Substitutions in a nanobody against nitrate reductase

A cysteine at the end of a strand, just before a loop, marks this site on a Methylobacteriaceae nitrate reductase. Every structure here, like every gain, loss or tie, is a computational estimate rather than a measurement.

Target sequence: MALFGRAPKPDAAARRRVEAWLRKAGGYGPDTAMSVSEIVCTDPACPGTETVVLLFPPGEKTRAVKIAGALDALSEADVAAALGQD

Starting nanobody: EVQLVESGGGVVQPGGSLRLSCAASGFTISRYAMYWYRQAAGIERELIAAIDRRGSTAYVDSVKGRFTISRDNSENTMYLQMNSLRAEDTGLYYCARDDRESEYDDDPDFYLSWGQGTLVTVSS

This is the structural model for those sequences.
Amino acid sequence: MALFGRAPKPDAAARRRVEAWLRKAGGYGPDTAMSVSEIVCTDPACPGTETVVLLFPPGEKTRAVKIAGALDALSEADVAAALGQD
Amino acid sequence: EVQLVESGGGVVQPGGSLRLSCAASGFTISRYAMYWYRQAAGIERELIAAIDRRGSTAYVDSVKGRFTISRDNSENTMYLQMNSLRAEDTGLYYCARDDRESEYDDDPDFYLSWGQGTLVTVSS
């Protein structure tokens, strides 16, 4: 999978915001890589979309954060609450 | 001791199917949220599917309609049925357990327990 220097897709801006909020709230430095995914529940009784972020701190075990909501709908408060920083 | 062992990977042509298994030991699979992740060369692992404690399933858009996550609680095993495979599905497939216990899951972020991965190669 290769990116050719094109302008970011709309999701890229939302991804960068959420990553920045996670770094601030969780104290993750720029060397911590992040992998952001949206998953959608297929069960009719199970509402909605969740954002799941893997965190790859250098020299540490991989961590994850689950945040209720679609990536482009999340707020800074949503991210802080997911980390228990209310 | 918590162990997760993936199997069922292999070489398949585009349009083909594979069924991956994740055999769990040291814990009861139905008490934890479980995931499938994949990793292509040179990138970080990406989430592809999840199954929660109640059995509700969730998928990323790129696999929705093609992949099905399931589990068999009597065999303590999770599965990933992969249909209509494409070249971009090539990678190492990992199962993972959300390490938060159902009764005490108030950690702000959480660790995952990982298997060793099973290789899926989709090539013509």

Numbering runs sequentially along each chain, without an antibody scheme. Initially, the binder's CDR2 loop lies along target I39 to D43, its CDR3 loop along target K61 to K66, and its framework against the strands nearby. Each trial makes substitutions in the incumbent, the best binder so far.

Trial 1. Q: Does A58->F/P108->I/F110->I favour binding or disfavour it? A: It strongly disfavours predicted binding. In the incumbent, A58 rests on target I39 and C41, P108 on target L83, and F110 on target A64 to K66. The variant cannot be placed reliably, so no particular contact or substitution can be blamed.

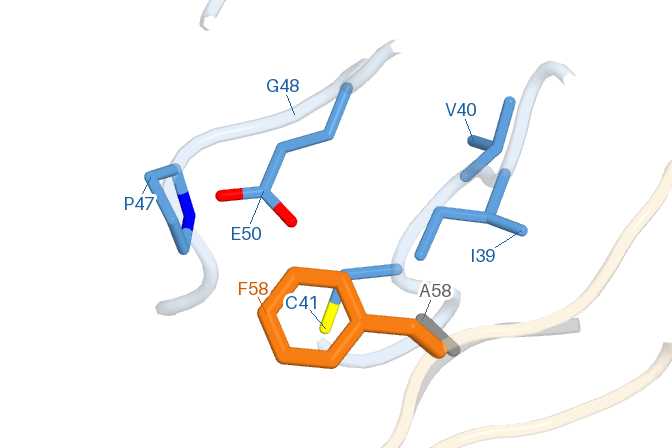
A58->F beside target I39, V40 and C41, with the old side chain gray, the new one orange and target residues blue. Only one of the repeated predictions is pictured each time, with dashes for its possible hydrogen bonds; a bond that most other predictions lack is treated as absent in the text.

Trial 2. Q: What's the verdict on F110->W? A: Unfavourable, with weaker predicted binding. Tryptophan keeps the backbone hydrogen bond to target A64 but loses target V65, while binder L47 leaves target S37. The larger ring may disturb how the binder sits.

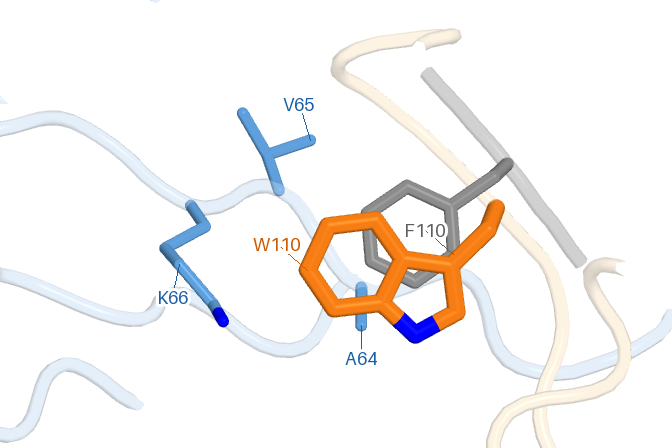
F110->W beside target A64, V65 and K66.

Trial 3. Q: Is I29->L an upgrade or a downgrade? A: Neither; a sideways move in computed binding. Neither side chain at this CDR1 position consistently reaches the target, which probably explains the tie. The incumbent stays.

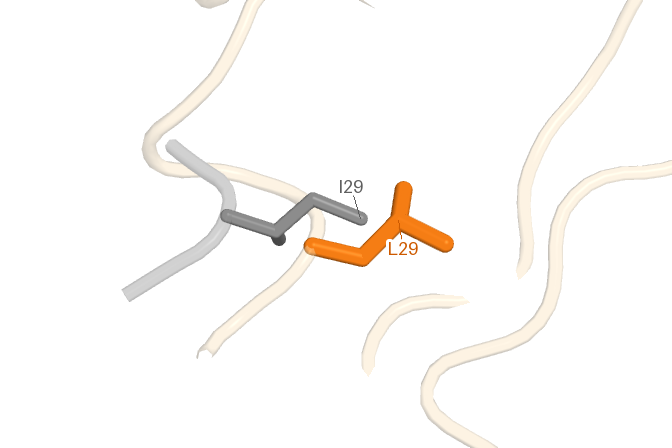
I29->L, with no target residue near enough to draw.

Trial 4. Q: Does T57->K/Y59->T/Y111->F make the binder stick better? A: No, modelled binding worsens. Binder K57 keeps backbone bonding to target T42 and adds a backbone-mediated bond to target D43, but threonine's side-chain bond to T42 disappears. The other substituted positions keep their partners. That lost bond may matter, though this trial does not isolate it.

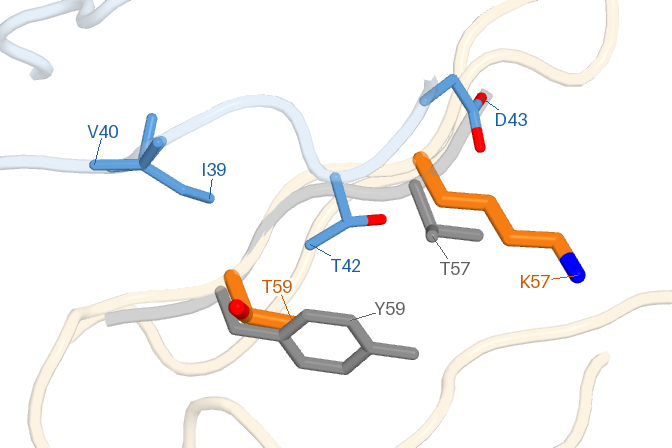
T57->K/Y59->T beside target V40, T42 and D43.

Trial 5. Q: How does binding shift, if at all, with A50->F/T57->V/Y59->W? A: It is predicted to shift downward. Binder F50 meets target I39 more fully than alanine does, and W59 preserves tyrosine's contacts. V57, however, loses its hydrogen bonds to target T42 and only grazes that loop, which may outweigh the added packing.

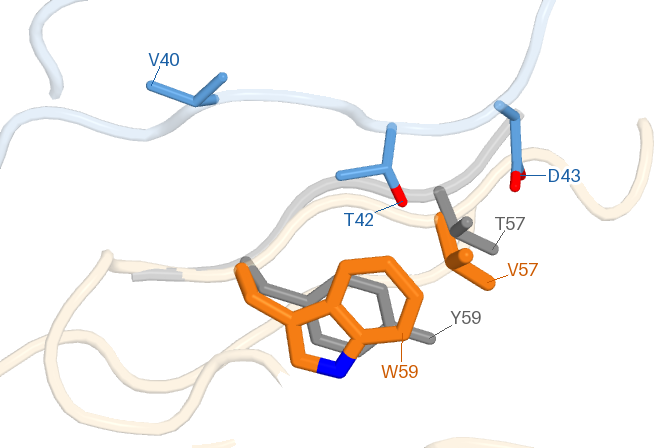
T57->V/Y59->W beside target V40, T42 and D43.

Trial 6. Q: Could S56->R/R100->Y/P108->L boost affinity? A: No, it is expected to reduce it. Binder R56 trades a hydrogen bond to target D43 for packing against D43 and C46. Binder Y100 removes a positive charge near target K66 but finds no lasting partner. Position 108 moves from target L83 to A82 and pairs backbones with K66. These contacts do not single out a cause.

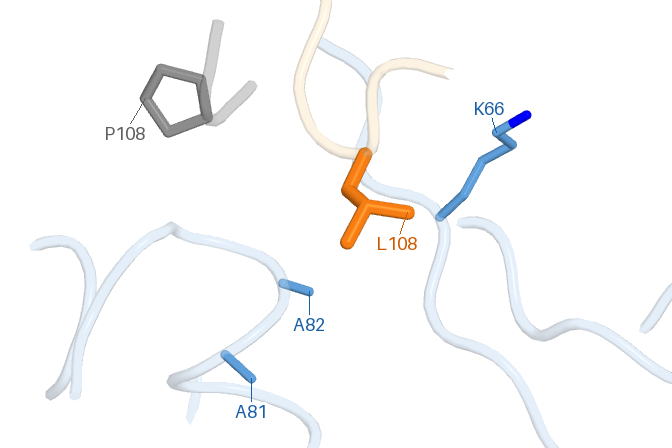
P108->L near target K66, A81 and A82, with the old binder laid onto the new pose.

Trial 7. Q: Does S56->R alone favour binding or disfavour it? A: The prediction favours it, and this becomes the incumbent. Serine's hydrogen bond gives way to packing against target D43 and C46, and binder D109 gains packing against target R63. Arginine's reach and positive charge plausibly suit this acidic loop, although no salt bridge appears there. The loss in trial 6 therefore seems to come from one or both of its other substitutions.

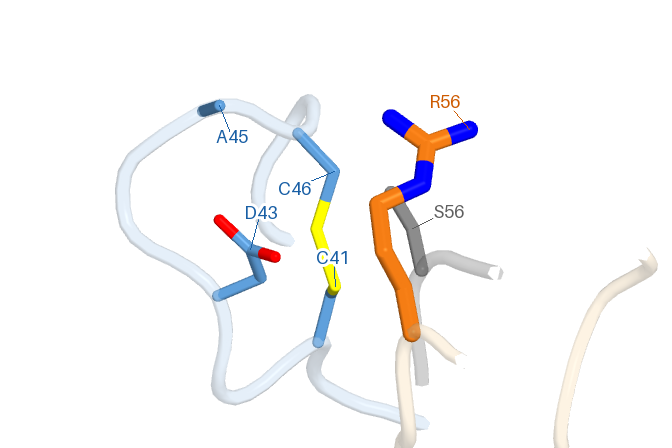
S56->R beside target C41, D43, A45 and C46.

Trial 8. Q: What's the verdict on P108->T? A: Unfavourable, with much weaker computed binding. In the new incumbent, P108 pairs backbones with target K66 and rests on target A82. Threonine keeps these contacts and adds a hydrogen bond to the A82 backbone, so contacts do not explain the drop. Proline's rigid ring may help hold CDR3 in shape.

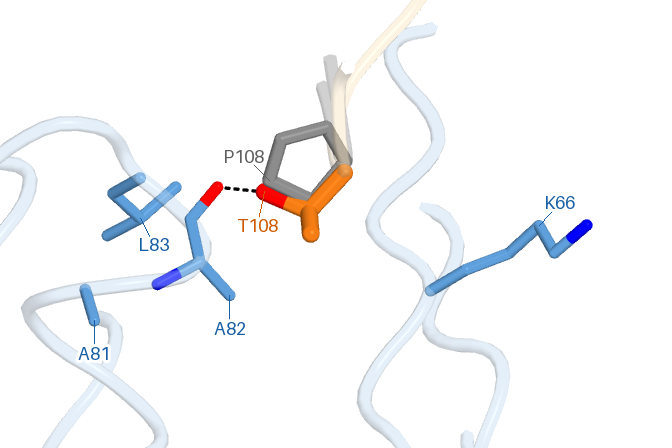
P108->T beside target K66, A82 and L83.

Trial 9. Q: Is D109->L an upgrade or a downgrade? A: An upgrade in predicted binding, carried forward alongside R56. Leucine gives up aspartate's salt bridge to target R63, yet still lies against that residue and also reaches target L83. A nonpolar side chain seems to suit the surface formed by that leucine and the arginine's hydrocarbon stem.

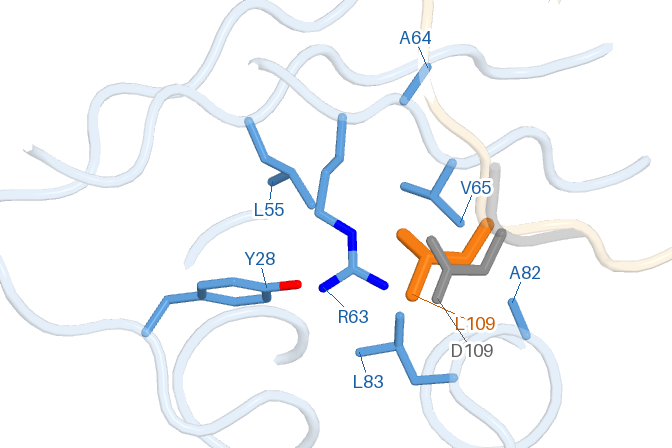
D109->L beside target R63, V65 and L83.

Trial 10. Q: Does Y59->L make the binder stick better? A: No, modelled binding is far worse. Binder Y59 pairs backbones with target V40 and leans on target T42, whereas leucine merely brushes target I39 and V40. Binder R56 and A58 also lose target C46 and C41, respectively, suggesting that tyrosine helps seat this whole stretch of CDR2.

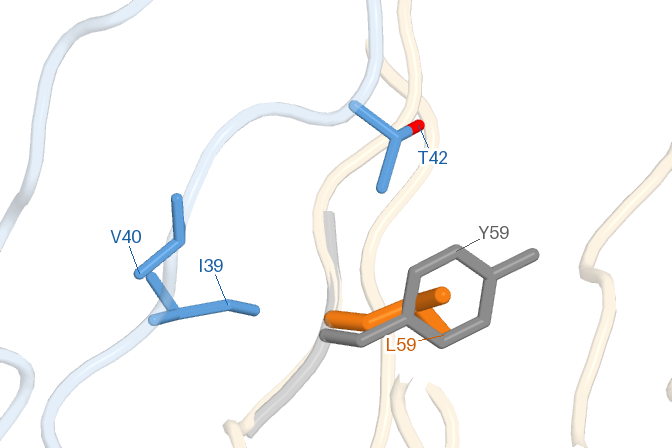
Y59->L beside target I39, V40 and T42.

Trial 11. Q: How does binding shift, if at all, with P108->W? A: Downward, by prediction. Tryptophan retains proline's contacts with target K66 and A82 and adds packing against K66. As with threonine, extra contact brings no benefit, which fits a role for proline in shaping the loop.

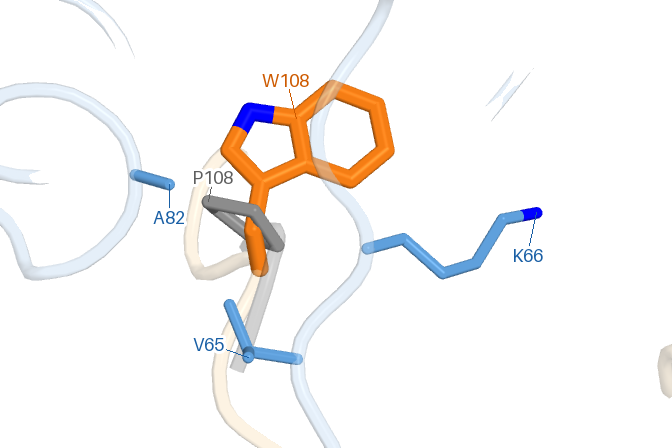
P108->W beside target V65, K66 and A82.

Trial 12. Q: Could Y59->K/P108->I/F110->Q boost affinity? A: No, expected affinity falls sharply. The binder changes position: its residue 59 leaves target V40 for A64, while 108 and 110 leave target A64 and K66 for the strand around target E38. Binder E44 also loses target A33 and F56. The new pairings appear to be poor replacements, but no single substitution can be blamed.

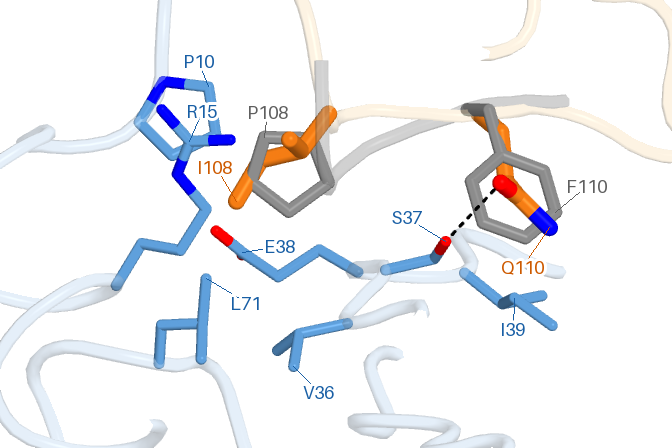
P108->I/F110->Q near target R15, S37, E38 and I39, with the old binder laid onto the new pose.

Trial 13. Q: Does D99->W favour binding or disfavour it? A: It heavily disfavours computed binding. Binder D99 forms a salt bridge with target K61, which tryptophan cannot make, and the variant has no dependable placement. Lost charge pairing, added bulk or both may be responsible.

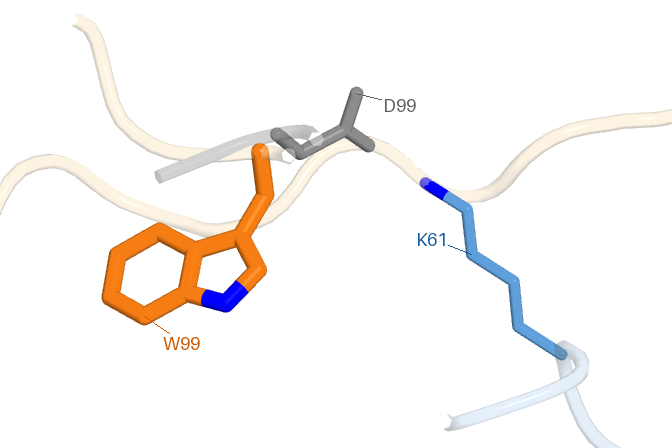
D99->W near target K61, with the variant laid onto the earlier design's pose.

Trial 14. Q: What's the verdict on D99->I/L109->M/Y111->F? A: Unfavourable, with far weaker predicted binding. Binder I99 scarcely reaches target K61, M109 keeps target L83 but loses R63, and F111 retains tyrosine's partners. The missing salt bridge at binder position 99 is again a suspect, though it is not isolated here.

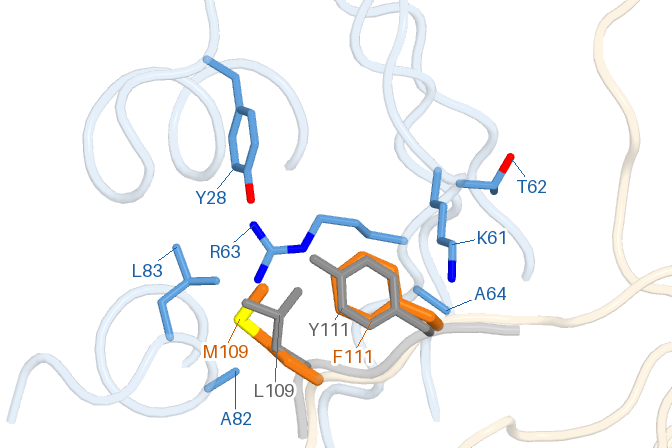
L109->M/Y111->F beside target K61, R63 and L83.

Trial 15. Q: Is T57->L/R100->I/L109->I an upgrade or a downgrade? A: A large downgrade in modelled binding. Binder L57 loses the side-chain bond to target T42, I100 removes the like charge near target K66, and I109 keeps leucine's partners. Binder L112 also leaves target A64, while binder W114 gains target T62. CDR3 may sit less well, but the cause is unresolved.

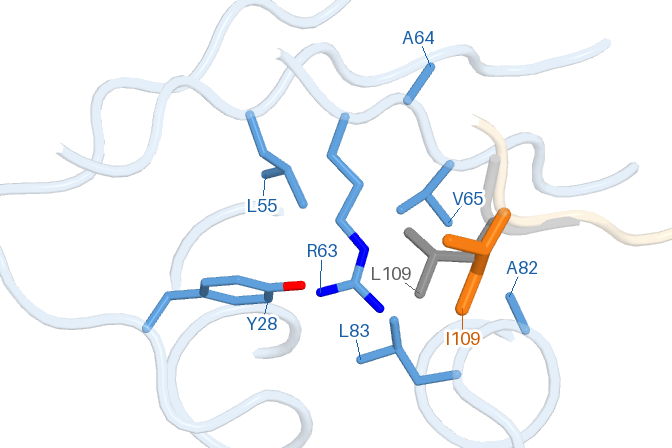
L109->I beside target R63, V65 and L83.

Trial 16. Q: Does P108->T make the binder stick better now that it carries L109? A: No, predicted binding is again far worse. Proline contacts target K66 and A82, but this time the threonine variant yields no trustworthy arrangement to compare. The penalty holds with either aspartate or leucine next door.

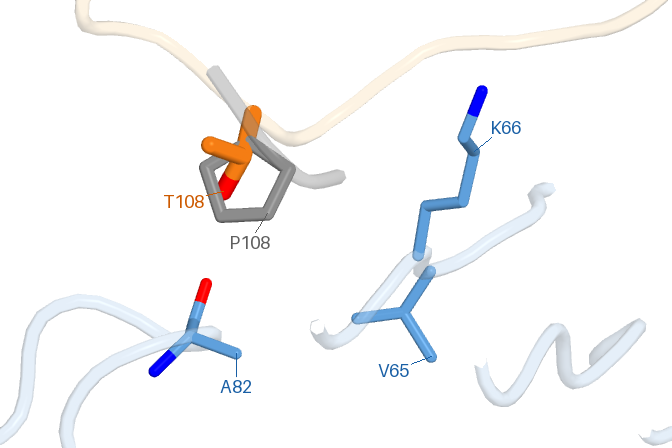
P108->T near target V65, K66 and A82, with the variant laid onto the earlier design's pose.

Trial 17. Q: How does binding shift, if at all, with R54->K/T57->L/A58->S? A: It is predicted to shift upward, and all three substitutions are kept. Binder position 54 has no regular target partner before or after. L57 keeps the backbone bonds to target T42, and S58, like alanine, fits against target I39 and C41. The contacts do not explain the gain, but threonine's side-chain bond is evidently dispensable in this combination.

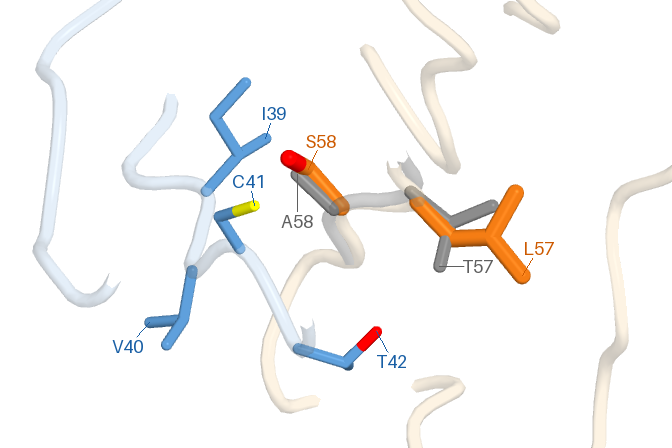
T57->L/A58->S beside target I39, V40, C41 and T42.

The best design overall carries R54->K/S56->R/T57->L/A58->S/D109->L. Its interface is confidently modelled, and it is predicted to bind far better than the start.

Final sequence: EVQLVESGGGVVQPGGSLRLSCAASGFTISRYAMYWYRQAAGIERELIAAIDRKGRLSYVDSVKGRFTISRDNSENTMYLQMNSLRAEDTGLYYCARDDRESEYDDDPLFYLSWGQGTLVTVSS

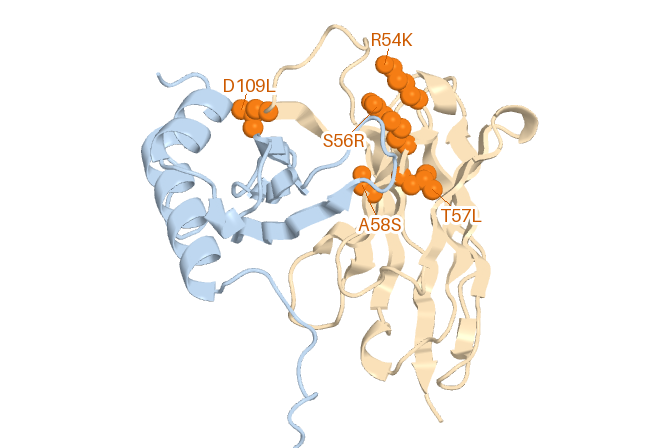
The whole final complex, with the target pale blue, the binder pale orange and side chains that differ from the start as orange spheres.

The predictions favour a binder that pairs backbones with two stretches of the target: binder 57 and 59 with target T42 and V40, and binder 108 and 110 with target K66 and A64. The binder's framework residues Y37, L47 and W114, never varied here, cover nonpolar target residues including I39, V52 and L54.

In CDR2, they favour arginine at 56 and tyrosine at 59, and accept leucine at 57 together with a small serine at 58. In CDR3, they favour aspartate at 99, proline at 108, nonpolar leucine at 109 and phenylalanine at 110. They argue against leucine at 59, tryptophan at 99 or 110, and trading the proline at 108 for extra contacts.